# Fitting a helical minibinder to a MecI family regulator

The surface to be covered is a mostly helical part of a MecI family transcriptional regulator from Actinomycetota, possibly a single domain of the protein. The binder is a 66-residue miniprotein with two helices.

Target sequence: MAKRNKQLQGLLGPLETDVMEMVWRLGDATVRDVHEELRNRRDLAYTTIMTTMARLASKGLLERDTSGLAHRYRPTVSREVYAKSTVTSVVDWLVQSFPEPAMSYFVEKIDDSGDPDVLSALRASIDAQRSDEDD

Starting binder: SLKEKEEELFAAILESHENLQDALNDFKKEEDEEIKEKKRKELAKKIFKLIDLIFEYFKVKRKLAQ

In silico complex, binder last:
Amino acid sequence: MAKRNKQLQGLLGPLETDVMEMVWRLGDATVRDVHEELRNRRDLAYTTIMTTMARLASKGLLERDTSGLAHRYRPTVSREVYAKSTVTSVVDWLVQSFPEPAMSYFVEKIDDSGDPDVLSALRASIDAQRSDEDD
Amino acid sequence: SLKEKEEELFAAILESHENLQDALNDFKKEEDEEIKEKKRKELAKKIFKLIDLIFEYFKVKRKLAQ
């Protein structure tokens, strides 16, 4: 039961994405820092931001530093590493949801660009799905 | 600069991913077949747009690594 959610893991909800973007931009941040940055775009309670940052920490995307007076959160992975993980998740989702169009599109793009990185990510995602069912 | 382009593309990827996720949820909830077909076409457009952004992102990343 819980393992089916693994196929959709790695995708963040809208608020979680906004929070991660703020923390990457700031380098490290308190809940107050993020709340103030997001207040103008979203009318959100402080406790909603606090809960979201705690959830991101429990997901392993943020780590909390308690060495100072206010708790500070910082990213555990770079934006680049996260982008690669997101690409893998999106490609995996596409293969499961729209396999023919996704495959045709990728083949066309490689022929056009000569850039193998997207096909490598697609291949790795497909191989991981097919071979990892027990892992 | 290339660095600024990289950051803009990554932000666009995050936004596009969020929009696609919302559109998928909206599509799954739609029960009117005529409207659902329109939403399916919009989903396909959003998927290809996201893939284009990802291609451009990694192209810029390769240039920065030179």

Every structure here is predicted, and every outcome is computed at the modelled interface rather than measured. Each mutant is built from the best design so far, the incumbent, and compared with it. Substitutions always refer to the binder.

## The two binder helices

The starting design has no reliable placement on the target, so its residues have no contacts we can trust. The first mutant pairs L20F in the first helix with F58R in the second. Where these substitutions are made, predicted affinity slips. The mutant is not reliably placed either, so contacts cannot tell us whether the added bulk or the added charge matters.

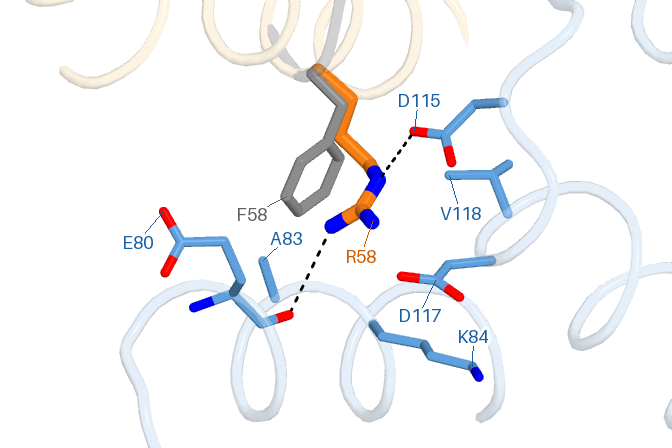
F58R in an overlay of the two binders near the target's Glu80, Asp115, Asp117 and Val118, with the old side chain gray, the new one orange and target residues blue. Dashes in these pictures mark polar contacts in a single prediction; the discussion ignores those that don't recur across predictions.

Next come F10Y, E18S and L50R, again at positions without known partners. In this mutant, modelled recognition of the target is poorer than in the incumbent. Its position remains uncertain. Arginine in place of leucine could disturb hydrophobic packing, but that is a guess from general chemistry.

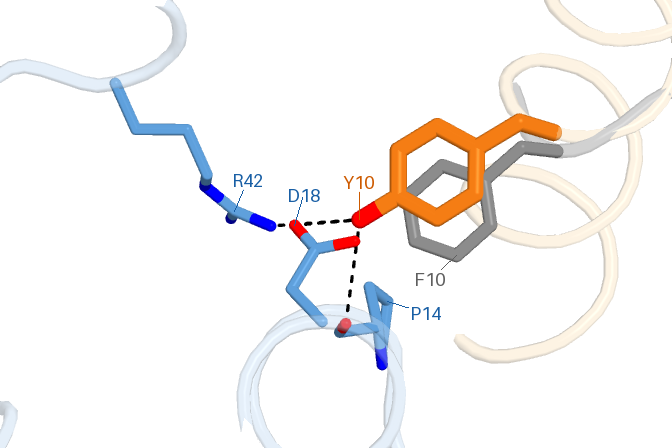
F10Y in an overlay of the two binders, with the target's Pro14, Asp18 and Arg42.

L20I and F58H revisit the unplaced Leu20 and Phe58, offering a branched isomer and a smaller, polar ring. With this pair, the binder is predicted to rank below the incumbent. No dependable interface emerges to explain why.

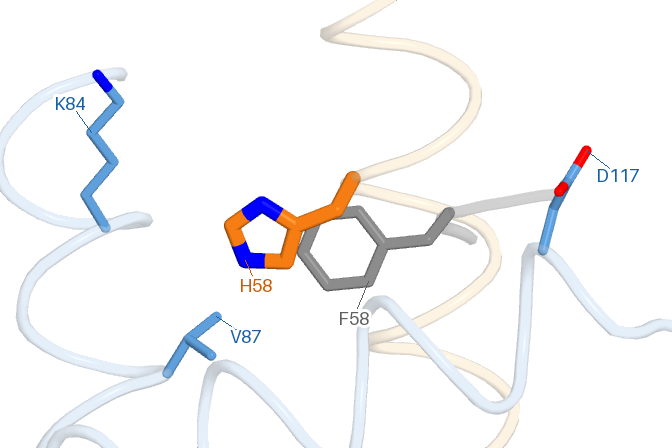
F58H beside the target's Lys84, Val87 and Asp117.

Q21M and R62N remove an amide from the first helix and a positive charge from the second, neither with an established contact. Computed binding strength seems lower than for the incumbent. The model still cannot settle on a binding mode, leaving the cause open.

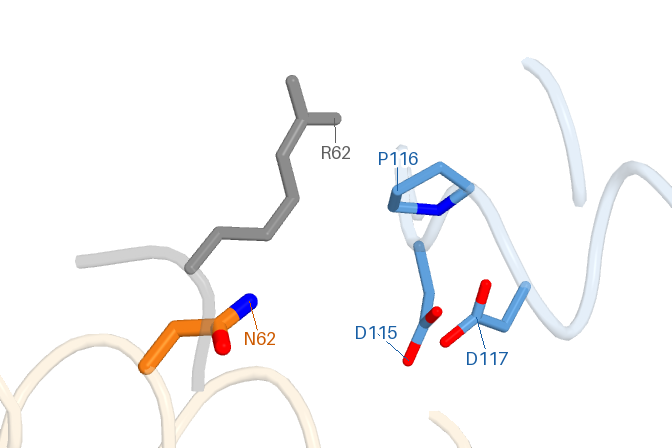
R62N beside the target's Asp115, Pro116 and Asp117.

F10G and R62E strip the side chain from Phe10 and reverse the charge of Arg62, both still without assigned partners. Afterwards, the binder is expected to hold the target more loosely than the incumbent does. There are no trustworthy contacts to inspect, although glycine's tendency to destabilize helices may contribute.

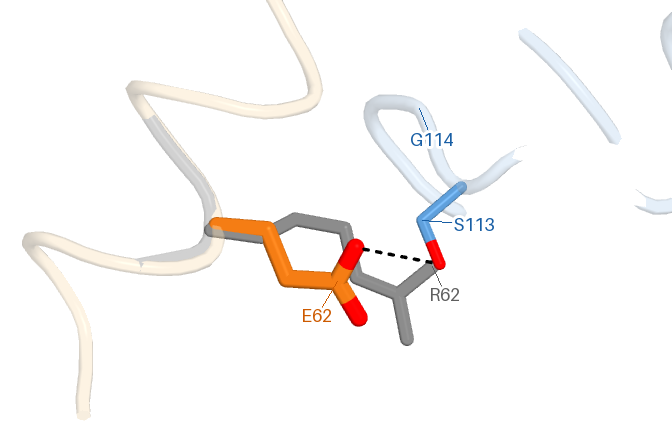
R62E in an overlay of the two binders, with the target's Ser113 and Gly114.

## The first helix and the far end of the second

E6Y and L20H put rings in place of Glu6 and Leu20, whose partners are likewise unknown. Where they are made, predicted affinity is roughly preserved. A tie between two uncertainly placed designs says little about either position, and the starting design remains the incumbent.

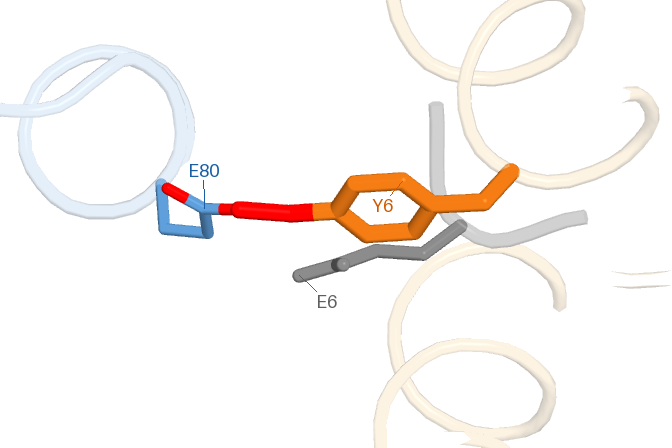
E6Y beside the target's Glu80.

F10L and Y57W change one unplaced aromatic residue on each helix, shrinking the first and enlarging the second. In this mutant, predicted recognition is greatly improved over the incumbent. The binder now has a well-defined position: Leu10 packs against the target's Ala83 and Thr86, and Trp57 against Ala83 and Val87.

The two helices thus converge on one target helix. Alanine's small side chain leaves room for a neighbour to lie close, and tryptophan's broad ring plausibly covers this patch well, though the credit belongs to the pair. Both substitutions are carried forward.

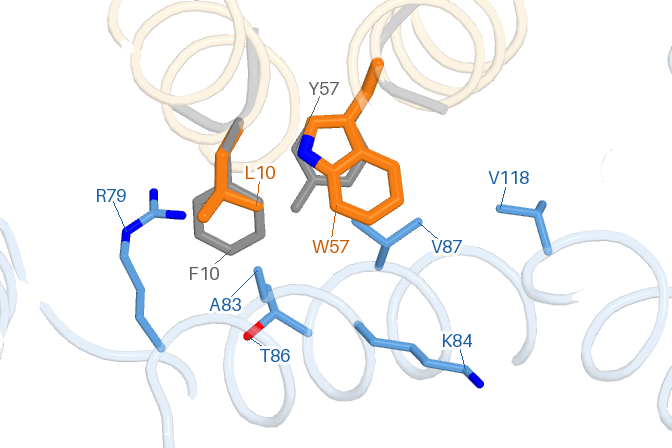
F10L and Y57W in an overlay of the two binders, with the target's Ala83, Thr86 and Val87.

H17I and F58Y alter the binder's His17, which rests against the target's Leu11, Val90 and Trp93, and its Phe58, which touches Val118. With these, the binder is predicted to rank far below the incumbent. The defined binding mode is lost. Isoleucine branches close to the backbone and may fit poorly, or tyrosine's hydroxyl may be unwelcome beside a valine; this mutant cannot separate the two.

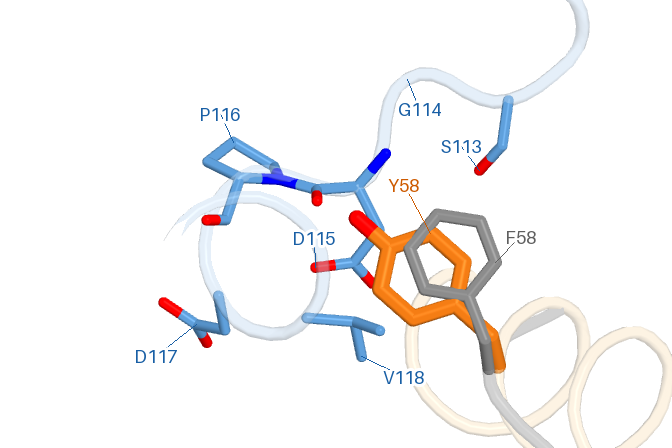
F58Y with the mutant laid onto the earlier complex, showing the target's Asp115, Asp117 and Val118.

The next mutant combines L10F, E15D and F48R. The binder's Leu10 touches Ala83 and Thr86, its Glu15 has no consistent partner, and its Phe48 lies against the target's Tyr105. Modelled binding strength seems higher than for the incumbent, and all three substitutions are kept.

The restored Phe10 retains both of leucine's partners and adds Tyr82 and Val87. Asp15 makes no lasting contact, while Arg48 still lies against Tyr105, as arginine's long chain and flat charged tip often do with aromatic rings. Elsewhere, the binder's Ile54 gains Val87 and its Leu14 loses Thr86. Wider coverage by Phe10 is a plausible contributor. Its return also suggests, without proving, that Trp57 drove the earlier gain.

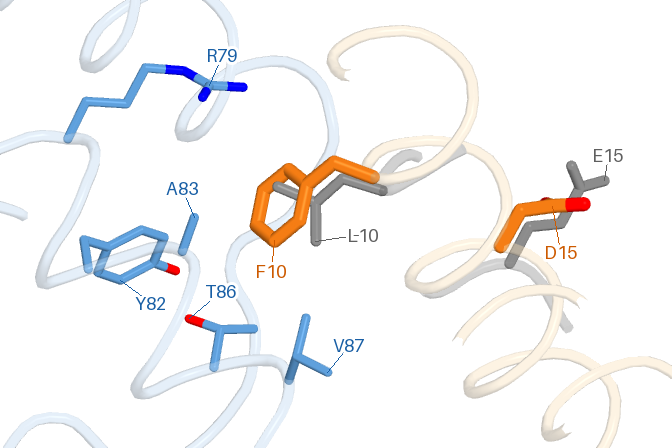
L10F and E15D, with the target's Tyr82, Ala83, Thr86 and Val87.

E7D, L14V and H17I all fall in the first helix. Glu7 only grazes the target's Arg79, Leu14 packs against the target's Leu11, and His17 meets Leu11, Val90 and Trp93. After these substitutions, the binder is expected to hold on far more loosely than the incumbent does.

Asp7 forms a salt bridge with Arg79, but the binder's Lys3 now sits near that same positive charge. Val14 merely brushes the target's Leu12 and Thr17, and Ile17 misses Trp93. The binder's Ile13 also loses Val90, and its Ile51 loses Ala102. One new salt bridge apparently cannot repay so much lost packing. Ile17 has now appeared in two large setbacks, making it a suspect, though never a lone one.

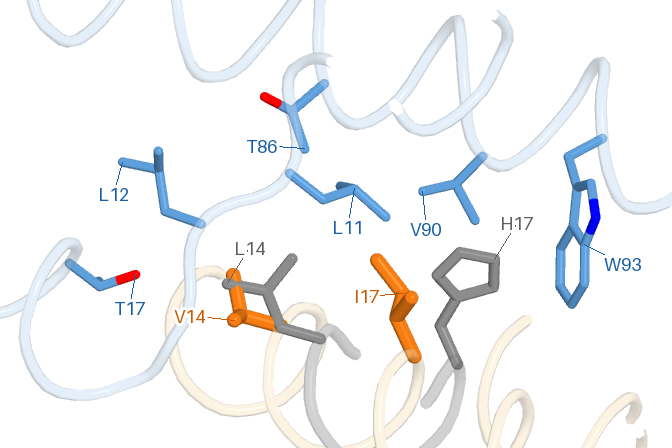
H17I and L14V, with the target's Leu11, Leu12, Thr17, Val90 and Trp93.

## Facing the target's Trp93 and Phe98

L20M and F58K replace Leu20, which sits against the target's Trp93 and Phe98, and Phe58, which now touches both Val87 and Val118. Where they are made, computed affinity slips. Met20 keeps leucine's partners and also reaches Leu94, whereas Lys58 keeps only Val118. Lysine probably covers two valines less well than a nonpolar ring, although methionine's flexibility could carry its own cost.

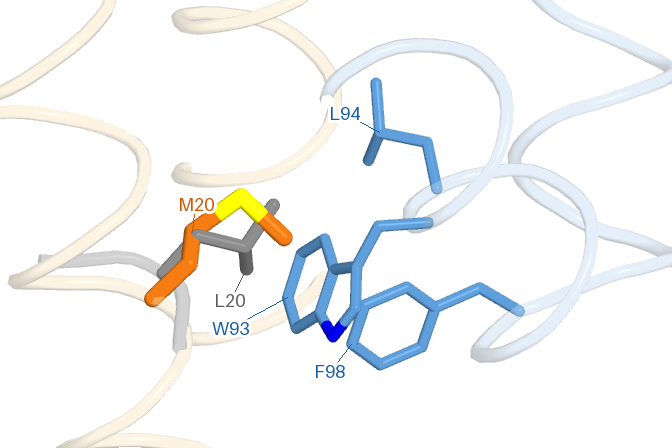
L20M beside the target's Trp93, Leu94 and Phe98.

E6M, L20V and R48A act on three separate contacts: Glu6's salt bridge with the target's Arg79, Leu20's packing with Trp93 and Phe98, and Arg48's with Tyr105. In this mutant, predicted recognition is poorer than in the incumbent.

Met6 finds no regular partner, while Val20 and Ala48 keep their neighbours with smaller side chains. The binder's Leu43 gains Phe98 and its Trp57 gains Lys84, but Ile51 loses Ala102 and Arg62 loses its salt bridge with Asp115. The lost charge pairs and thinner packing may together explain the decline.

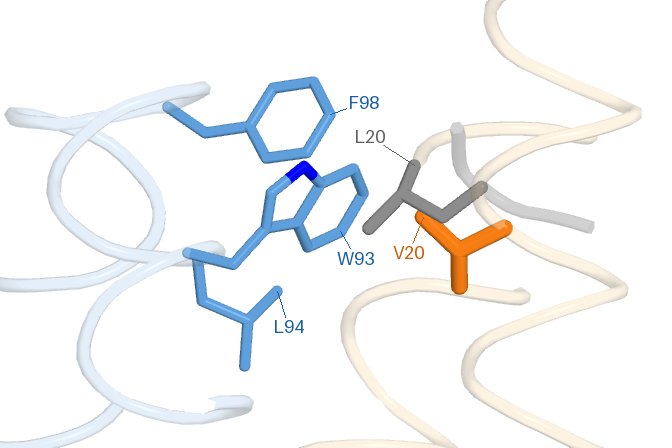
L20V beside the target's Trp93, Leu94 and Phe98.

F10M, L20W and R48W change Phe10, which spans the target's Tyr82, Ala83, Thr86 and Val87, along with Leu20 at Trp93 and Phe98, and Arg48 at Tyr105. With these, the binder is expected to rank far below the incumbent. It can no longer be placed with confidence. Two tryptophans may crowd the interface while methionine gives up a rigid ring, but no contacts remain to check that idea.

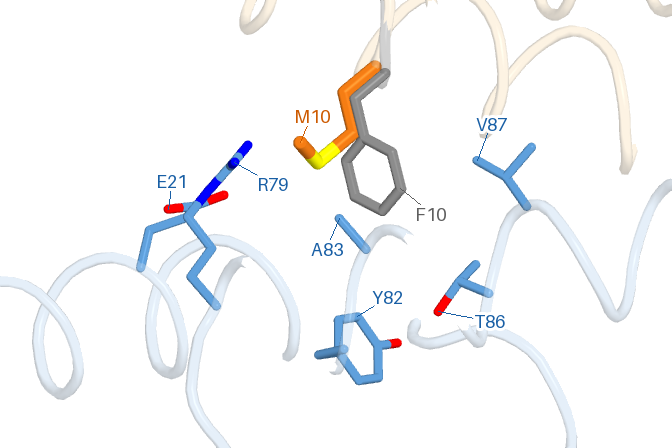
F10M with the mutant laid onto the earlier complex, showing the target's Tyr82, Ala83, Thr86 and Val87.

H17P and L24F replace the binder's His17, still against Leu11, Val90 and Trp93, and its Leu24, which touches Phe98. Predicted binding strength seems higher than for the incumbent, so both are carried forward.

Pro17 keeps all three of histidine's partners, and Phe24 brings a second aromatic ring to the target's Phe98. The binder's Ile13 gains Val87, Leu14 regains Thr86 and Phe55 gains Asp115, while its Gln21 leaves Trp93. Proline lacks a backbone amide hydrogen and usually strains a helix, so this result deserves care. Its compact ring, or a small bend, may let the helix settle closer, but Phe24 could equally account for the gain.

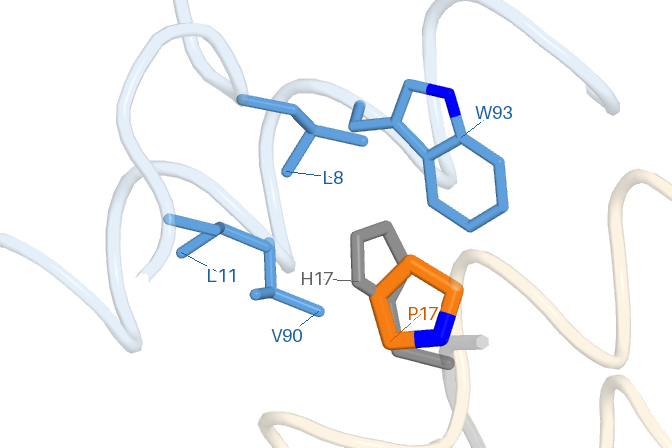
H17P among the target's Leu8, Leu11, Val90 and Trp93.

## Around the target's Tyr105 and Lys109

R48E and D52Y alter neighbouring turns of the second helix. Arg48 lies against the target's Tyr105, while Asp52 packs against and hydrogen-bonds to that tyrosine and forms a salt bridge with Lys109. After these substitutions, the binder is predicted to hold on more loosely than the incumbent does.

Glu48 still touches Tyr105, but Tyr52 hardly reaches it and makes neither polar interaction. The binder's Pro17 picks up the target's Leu8, while Ile47 loses Ala102 and Phe55 loses Ile110 and Asp115. A short carboxylate serving two partners seems hard to replace, though the charge reversal at 48 may also count.

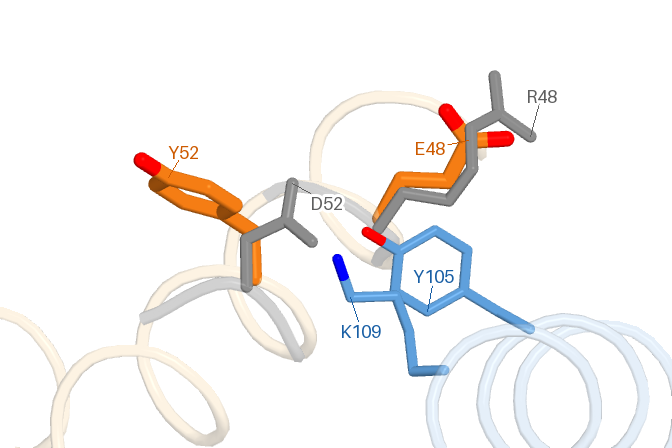
D52Y and R48E beside the target's Tyr105 and Lys109.

E7Y and F55S act on different helices. The binder's Glu7 now forms a salt bridge with the target's Arg25, while lying near its like-charged Glu21. Phe55 nestles among Phe106, Lys109, Ile110, Asp115 and Val118. Where these substitutions are made, modelled affinity slips.

Tyr7 trades its charged neighbours for packing against Arg79, and Ser55 retains only Lys109. Pro17 again gains Leu8, but Ile47 loses Ala102 and Arg62 loses its salt bridge with Asp117. Serine probably leaves a largely hydrophobic hollow unfilled, with the lost salt bridges adding to the cost.

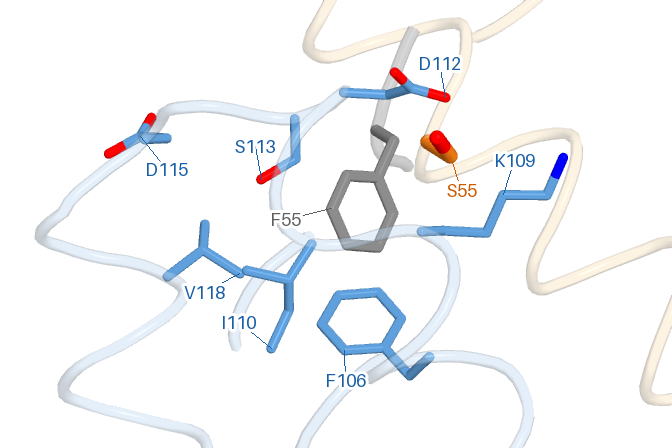
F55S amid the target's Phe106, Lys109, Ile110, Asp115 and Val118.

## What this target wants

The best design overall is the incumbent produced by H17P and L24F. It differs from the start by E15D, H17P, L24F, F48R and Y57W, is predicted to bind far better, and has a confidently modelled interface.

Final binder: SLKEKEEELFAAILDSPENLQDAFNDFKKEEDEEIKEKKRKELAKKIRKLIDLIFEWFKVKRKLAQ

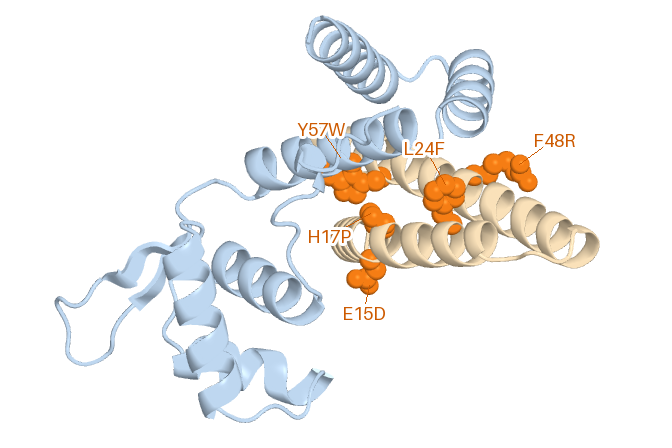
The whole final complex, with the target pale blue, the binder pale orange and side chains that differ from the start as orange spheres.

The predictions favor a continuous hydrophobic face across both binder helices. Aromatic rings at binder positions 10, 57 and 58 surround the target's Val87, with the first two also covering Ala83. Aliphatic residues at 13, 14, 50 and 54 line the stretch from Thr86 to Leu94. Compact Pro17, medium-sized Leu20 and aromatic Phe24 suit the surface around Trp93 and Phe98, supported by Leu43 and Ile47. Ile51 and the large ring of Phe55 cover the region around Phe106.

Around that face, the predictions favor complementary charges. The binder's Glu6 and Glu7 meet the target's Arg79 and Arg25, Asp52 meets Lys109 and Tyr105, Lys61 meets Glu80, and Arg62 meets Asp115 and Asp117. Arg48 lies along Tyr105.

They disfavor mutants with isoleucine at 17, smaller side chains at 14 or 55, tryptophans at 20 and 48, polar replacements for Phe58, or the loss of acids at 7 and 52. Because every mutant carries several substitutions, these are preferences inferred from combinations, and whether any design really binds remains unknown.